Client: The target is uS7c, a protein of the chloroplast's small ribosomal subunit. Where does the binder sit on it?

Target sequence: MSRRGTAKKKTAKYDPLCRSRLVNMLVNRMMKHGKKSLAYQIFYRAGIDIKQKTEKNPISVLRRAIIRVTPKVVVKTRRKKGKKGKTYKVPIEIKLPQGILLAIRWLLGASRKRSGTNMASQLSSELIDAASKKRGKAIRKKEETHRMAEASRTFAHFR

Starting minibinder: SRKLSEDEMIEYLMGMMIALLAASESGSDKEFDEALKAIFEILMSDEGLADDLFEFLNEVDSDE

Here is the predicted structure of the unmutated complex.
């Protein structure tokens, strides 16, 4: 009798968010306890909602939203030398990691400000709009920032 | 240095989003800023990771 008691592993429900070594390391280092489970639920549900609404891969929608919202320049406020209380704005080109993180910040902020019943539906709607021709609120923030940067460059030439 | 697979890049991107979302749900601007700083420090300490992330994001293409 060569029967062994080894059971085969059950087919697990696919969940790439929970299985990445890099993802777990990042999440564990940065999060206080108690909010990790909620964040997973919000993001997972938003992905399902994106798939249902667009018939597209939610990851592709997320990638497109992030790259479209990523700024290349921002403005920084500076004080004029010898002028009390006077300030001016300077366009600053930013590095790619900074731009990507700003894009994520703006997407999450825009999502929280949308009207809706829950954060997952608000997040899915903002991601869909940012990835599409509809131009979500985060895209508008990026465009405003770029306009301010261009205006500050032009205005600096007249000083 | 080893290039990350597409699946690994997807999981890393998701981890960034989840960490920032969790910090955002805390209602504390301080926790959010700490999470942003920690992610930024990881990206700046690993130039290959930042380059791979940029390449991955740009490969979304112009289908839309």
């Amino acid at each position: 009798m060569s029967r062994r008691g080894t059971a085969k592993k059950k087919t697990a429900k696919y969940d790439p968010l929970c299985r990445s070594r890099l993802v777990n390391m990042l999440v564990n280092r940065m999060m206080k306890h108690g909010k990790k489970s909620l964040a997973y639920q919000i993001f997972y549900r938003a992905g399902i909602d994106i798939k249902q609404k667009t018939e597209k891969n939610p990851i592709s929608v997320l990638r497109r939203a992030i790259i479209r919202v990523t700024p290349k320049v921002v403005v920084k406020t500076r004080r004029k030398k010898g002028k009390k209380g006077k300030t001016y704005k300077v366009p600053i080109e930013i590095k790619l990691p900074q731009g990507i993180l700003l894009a994520i910040r703006w997407l999450l902020g825009a999502s929280r400000k949308r009207s809706g019943t829950n954060m997952a539906s608000q997040l899915s709607s903002e991601l869909i709009d940012a990835a599409s021709k509809k131009r979500g609120k985060a895209i508008r923030k990026k465009e405003e920032t770029h306009r301010m940067a261009e205006a500050s460059r032009t205005f600096a030439h007249f000083r | 240095s080893r290039k990350l697979s597409e699946d690994e890049m997807i999981e890393y991107l998701m981890g960034m989003m989840i960490a920032l979302l969790a910090a955002s749900e805390s209602g504390s601007d301080k926790e959010f800023d700490e999470a942003l700083k920690a992610i930024f420090e990881i990206l700046m300490s690993d130039e290959g990771l930042a380059d791979d992330l940029f390449e991955f994001l740009n490969e979304v293409d112009s289908d839309e």

Consultant: Its three helices lie against a mostly helical surface, where hydrophobic side chains mix with arginines and lysine. All structures and outcomes here are computed predictions, with no binding measurements behind them.

Client: The first mutant pairs M17I with F56I. Met17, in helix 1, touches target Phe43, Leu62 and Ile104. Phe56, in helix 3, lies against target Arg63, with a backbone hydrogen bond between them. Any binding benefit?

Consultant: None. The pair is a severe predicted liability, with no reliable bound arrangement. Isoleucine may lack both methionine's reach and phenylalanine's broad face, though the effects can't be separated. The starting sequence remains the working design.

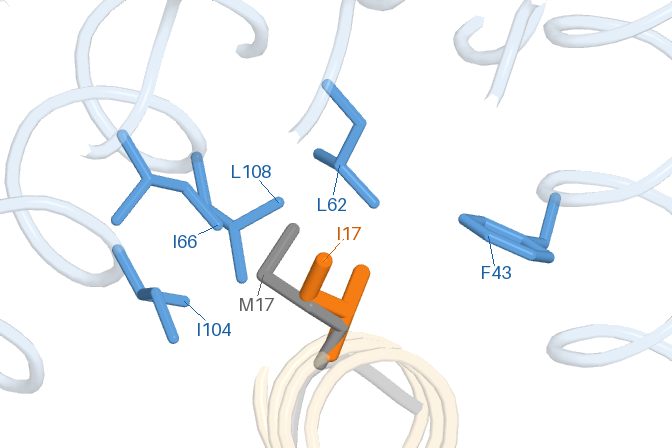
M17I near target Phe43, Leu62 and Ile104, with the old side chain gray, the new one orange and target residues blue. Throughout, dashed lines are the polar contacts of just the one model drawn; the description keeps to bonds found in a majority of the models.

Client: Met16 rests on target Leu26, and Glu59 grazes target Arg63. Is binding preserved with M16W and E59D?

Consultant: No, predicted binding is reduced, and the binder's placement becomes uncertain. Tryptophan's large ring may crowd the target around Leu26, but the shorter acid could also contribute.

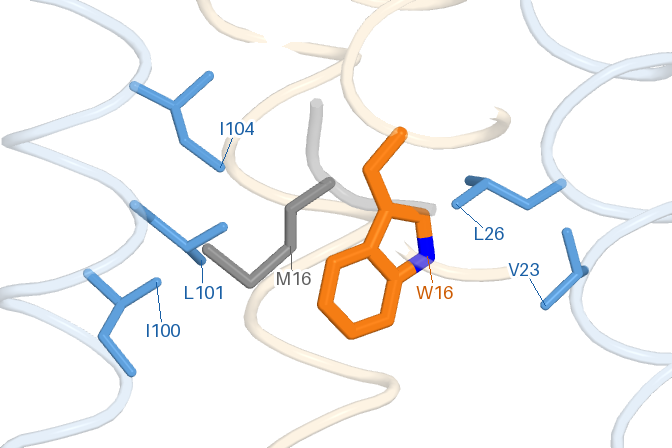
M16W beside target Val23, Leu26 and Leu101.

Client: Leu20, in helix 1, contacts target Ile104. What does L20N do to binding?

Consultant: It weakens predicted binding, and no convincing complex emerges. A polar amide against isoleucine probably gives up water without gaining a hydrogen-bond partner.

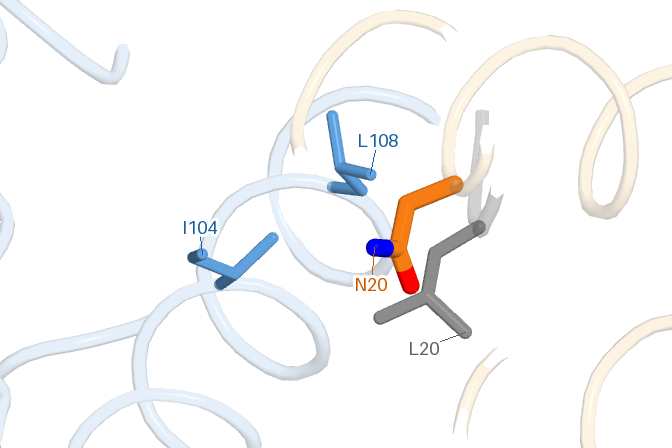
L20N with target Ile104 and Leu108.

Client: Ile18 lies against target Tyr40 and Phe43. After I18F, does the binder bind more or less avidly?

Consultant: Less avidly, the prediction suggests, with no settled placement. Aromatic neighbours don't guarantee room for another ring, and phenylalanine may be too bulky here.

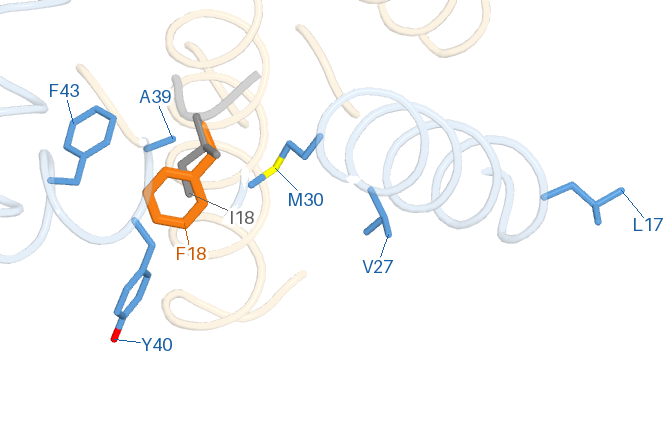
I18F among target Ala39, Tyr40 and Phe43.

Client: Glu64, at the binder's tail, only brushes target Lys56 and Arg64. Any binding benefit from E64D?

Consultant: No predicted benefit, no harm. Asp64 has no lasting contact with the target. The charge is kept and the tail is probably mobile, so little is at stake. The working design keeps Glu64.

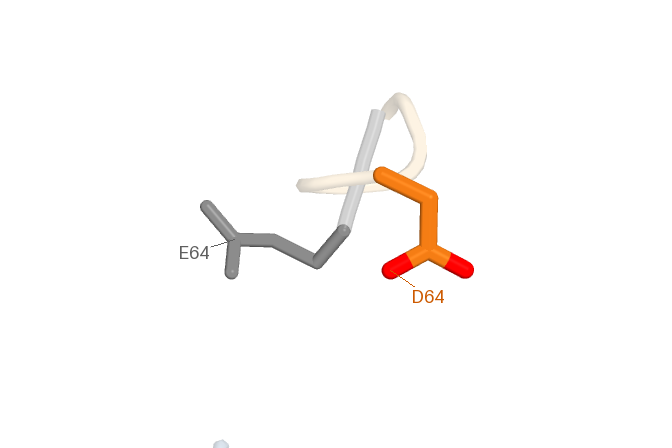
E64D, with the old binder overlaid on the new pose and no target residue near enough to draw.

Client: Leu21, in helix 1, nestles against target Ala39, Ile42 and Phe43. Is binding preserved in the L21M mutant?

Consultant: No, it's sharply reduced in the prediction, which gives no dependable complex. Both side chains are hydrophobic, so shape is the likely issue: branched leucine may fill this spot as slender, flexible methionine cannot.

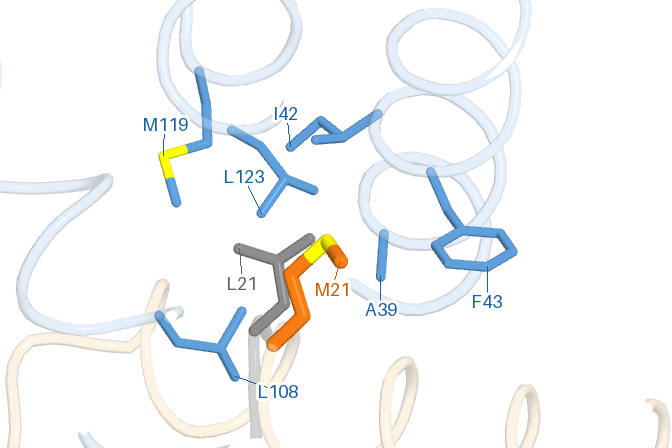
L21M facing target Ala39, Ile42 and Phe43.

Client: What do I18L and D33N together do to binding? Ile18 touches target Tyr40 and Phe43, while Asp33, in helix 2, forms a salt bridge with target Arg105.

Consultant: Nothing notable; predicted binding holds steady. Leu18 keeps both aromatic partners and adds target Ala39, while Asn33 only skims target Arg105. Leucine seems to fit where phenylalanine doesn't. The salt bridge may be dispensable, or its loss may be offset. Neither substitution is kept.

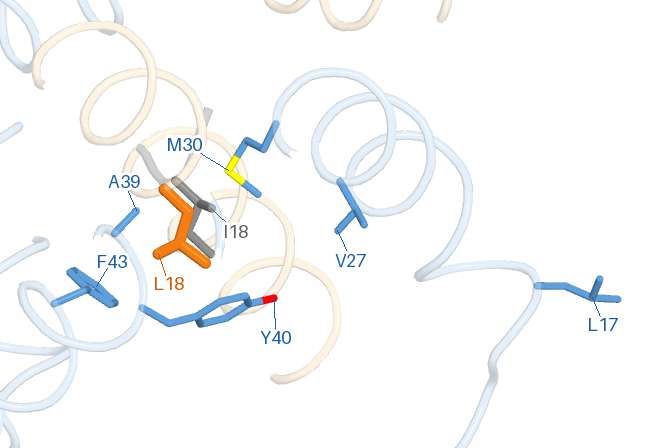
I18L alongside target Ala39, Tyr40 and Phe43.

Client: Leu43, in helix 2, meets target Pro97 and Leu101, and Phe56 leans on target Arg63. After L43H and F56L, is binding more or less avid?

Consultant: Far less avid, as modelled, and the binder finds no clear position. Histidine may be too polar for that patch, and leucine may cover the arginine less well than a ring does. Either could be responsible.

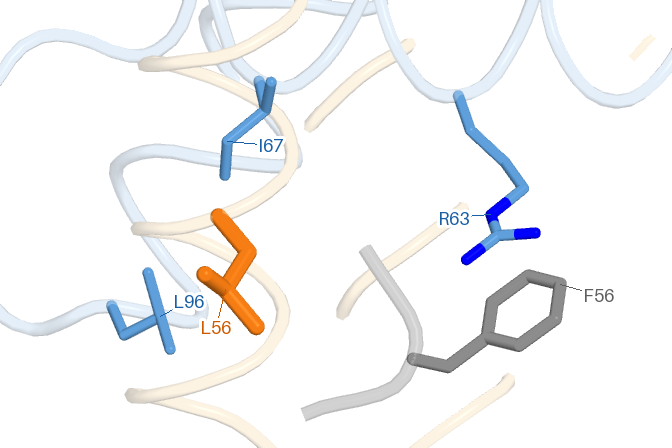
F56L, overlaid on the earlier design's pose, near target Arg63, Ile67 and Leu96.

Client: Leu57, in helix 3, sits among target Arg63, Ile66 and Ile100. Any binding benefit from L57I?

Consultant: None. It's a major predicted liability, leaving no trustworthy arrangement. Isoleucine is the same size but branches nearer the backbone, which may spoil the fit and suit the helix less well.

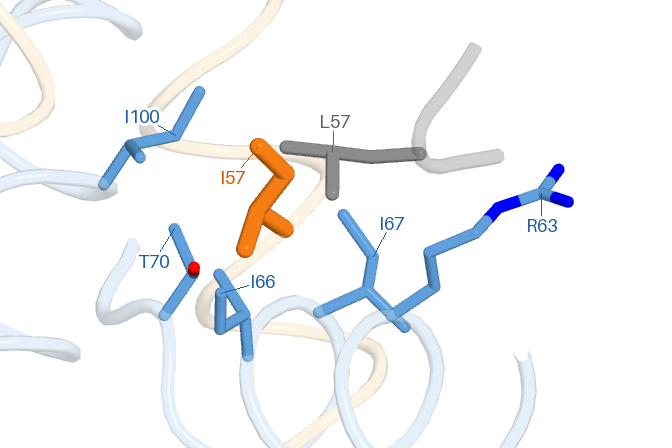
L57I, overlaid on the earlier design's pose, with target Arg63, Ile66 and Ile100.

Client: Back to Met16, which rests on target Leu26. Is binding preserved in the M16G mutant?

Consultant: No, predicted binding falls steeply, and the complex is poorly defined. Glycine removes the side chain and probably loosens helix 1. Taken with the tryptophan mutant, this tentatively suggests a preference for a medium-sized hydrophobic residue.

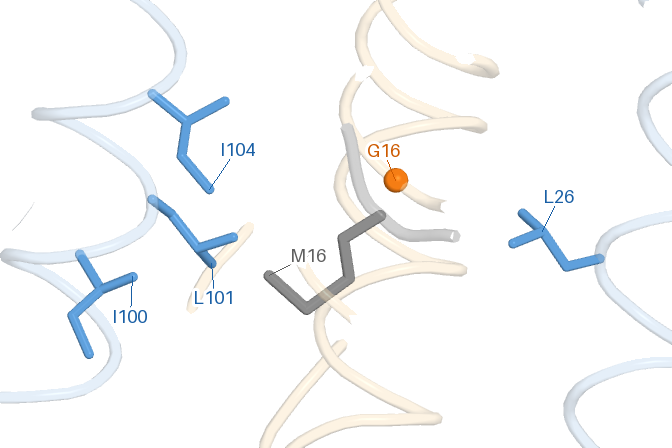
M16G near target Leu26, Ile100 and Ile104.

Client: What does L57Y do to binding, given that Leu57 contacts target Arg63, Ile66 and Ile100?

Consultant: It weakens modelled binding, and the new contacts can't be read reliably. Tyrosine may be too long and polar for this space. Since isoleucine also loses, leucine's particular shape seems to matter.

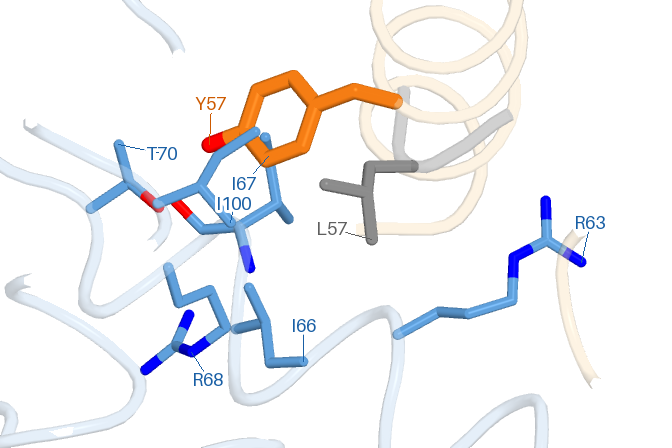
L57Y, overlaid on the earlier design's pose, beside target Arg63, Ile66 and Ile100.

Client: Gly15 makes faint contact with target Val23 and Leu26, as Glu59 does with target Arg63. After G15M and E59Y, does the binder bind more or less avidly?

Consultant: Much less avidly, by the prediction, with no credible placement. Both substitutions add bulk. Methionine may intrude where helix 1 passes close to the target, but tyrosine's part is unresolved.

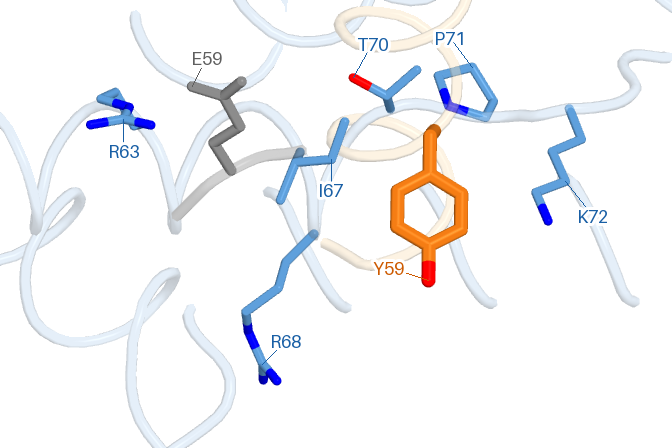
E59Y, overlaid on the earlier design's pose, near target Arg63, Ile67 and Arg68.

Client: Phe54, in helix 3, touches target Leu96. Any binding benefit from F54Y?

Consultant: Yes, a large predicted benefit. Tyr54 keeps target Leu96 and also reaches target Ile67. The slightly longer side chain may anchor helix 3 by spanning both, though no hydrogen bond from its hydroxyl is evident. This mutant becomes the working design.

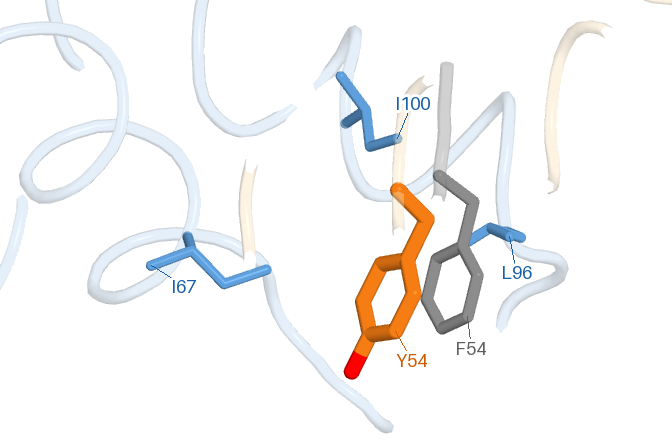
F54Y with target Ile67, Leu96 and Ile100.

Client: Arg2 and Glu47 lie in binder loops, neither in regular contact with the target. What does adding R2F and E47W do to binding?

Consultant: It greatly weakens predicted binding. Phe2 meets target Tyr14, Trp47 finds no stable partner, and binder Glu31 picks up target His33. Those contacts don't explain the loss. The working design keeps only F54Y.

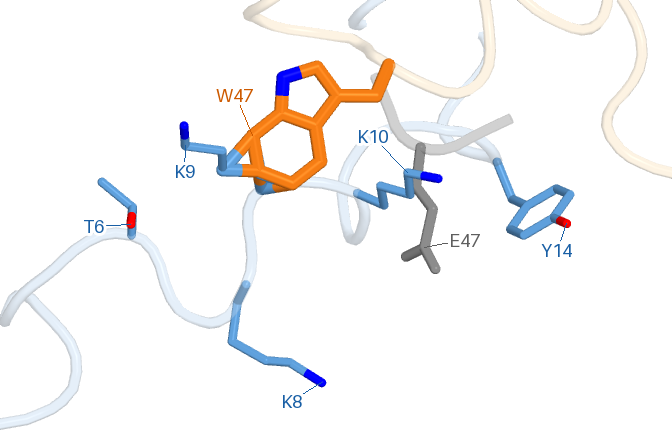
E47W with target Lys8, Lys9, Lys10 and Tyr14.

Client: Ala19, in helix 1, sits against target Leu26 and Met30. Is binding preserved in the A19L mutant?

Consultant: Yes, essentially preserved in the model. Leu19 contacts target Arg29 instead, while binder Ile18 gains target Met30 and binder Glu31 gains target His33. It looks like an even trade, and the substitution isn't carried forward.

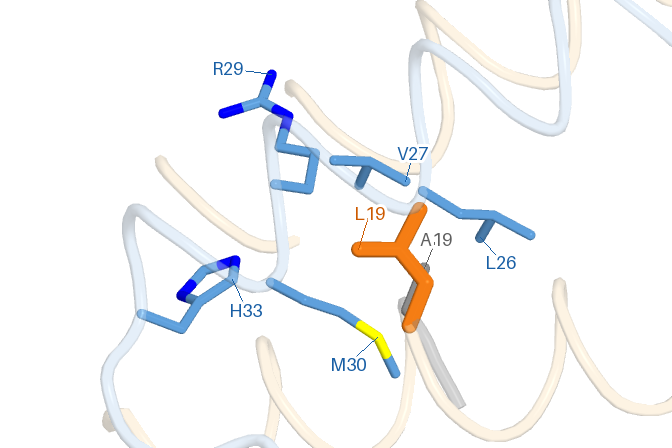
A19L among target Leu26, Arg29 and Met30.

Client: In binder helix 2, Leu36 touches target Leu101 and Arg105, and Ile42 touches target Leu22 and Leu26. After L36E and I42F, is binding more or less avid?

Consultant: More avid, the prediction suggests. Glu36 forms a salt bridge with target Arg105, and Phe42 rests on target Leu22. Elsewhere, binder Glu11 gains target Arg19, while binder Leu43 loses target Leu101. Pairing an acid with the arginine plausibly helps, but neither substitution can be credited alone. Both join the working design.

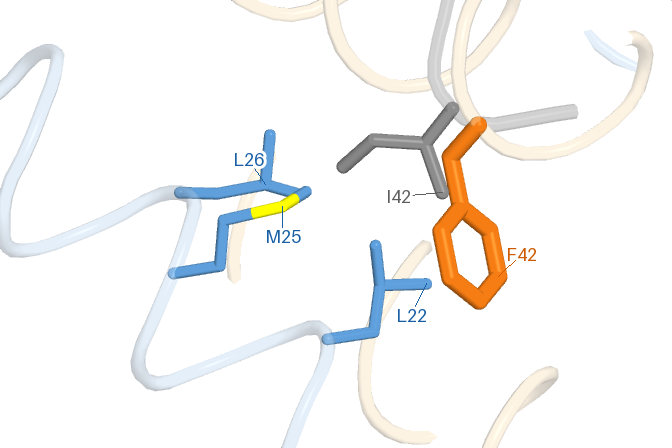
I42F beside target Leu22, Met25 and Leu26.

Client: Ser24, in helix 1, hydrogen-bonds to target Arg112, and Glu59 just grazes target Arg63. Any binding benefit from S24M with E59A?

Consultant: Neither benefit nor harm is predicted. Met24 trades the hydrogen bond for packing against target Leu108 and Arg112, and Ala59 stays peripheral. Binder Asp63 gains a salt bridge to target Arg63, and binder Glu36 reaches target Leu101. However, binder Glu11, Leu21 and Phe32 lose target Arg19, Phe43 and Leu108, respectively. Gains and losses may cancel, and the working design stands.

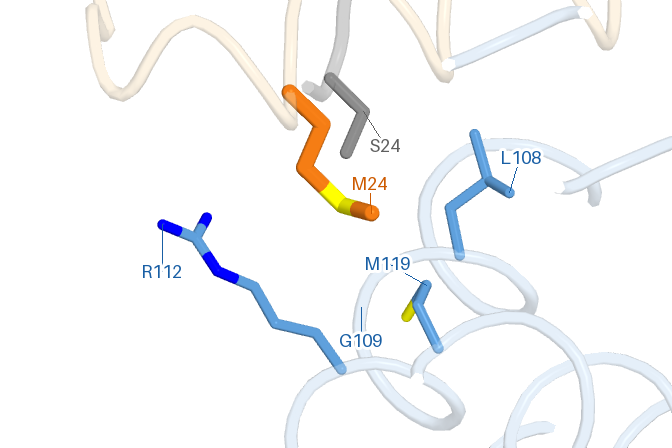
S24M near target Leu108, Arg112 and Met119.

Client: Which design is best overall?

Consultant: The one carrying F54Y, L36E and I42F. It is predicted to bind far better than the start, with a confidently modelled interface.

Its sequence: SRKLSEDEMIEYLMGMMIALLAASESGSDKEFDEAEKAIFEFLMSDEGLADDLYEFLNEVDSDE

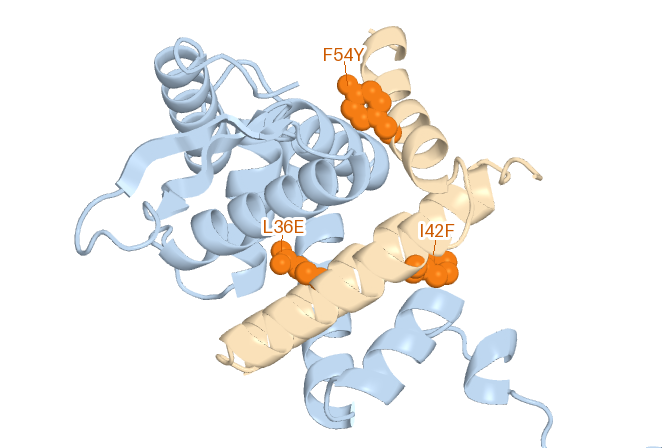
The whole final complex, with the target pale blue, the binder pale orange and side chains that differ from the start as orange spheres.

Client: So what does this target want from a binder?

Consultant: The predictions favor a closely fitted hydrophobic face bordered by acids. On binder helix 1, that means Leu20 against target Ile104, Leu21 against target Ala39, Ile42 and Phe43, and isoleucine or perhaps leucine at position 18. Met16 is worth keeping, as, on less direct evidence, are Gly15 and Met17.

On helix 3, they favor Tyr54 spanning target Ile67 and Leu96, and Leu57 against target Ile66 and Ile100, probably with Phe56 retained. On helix 2, they favor the combination of an acid at position 36, facing target Arg105, and an aromatic ring at 42, against target Leu22.

They argue against polarity at binder position 20, glycine at 16, rings at 18 or 57, and swapping the charged loop residues at both 2 and 47 for aromatics. Positions 19, 24, 33 and 64 appear more forgiving, whereas at 21 and 57 even a conservative replacement for leucine is predicted to cost a great deal.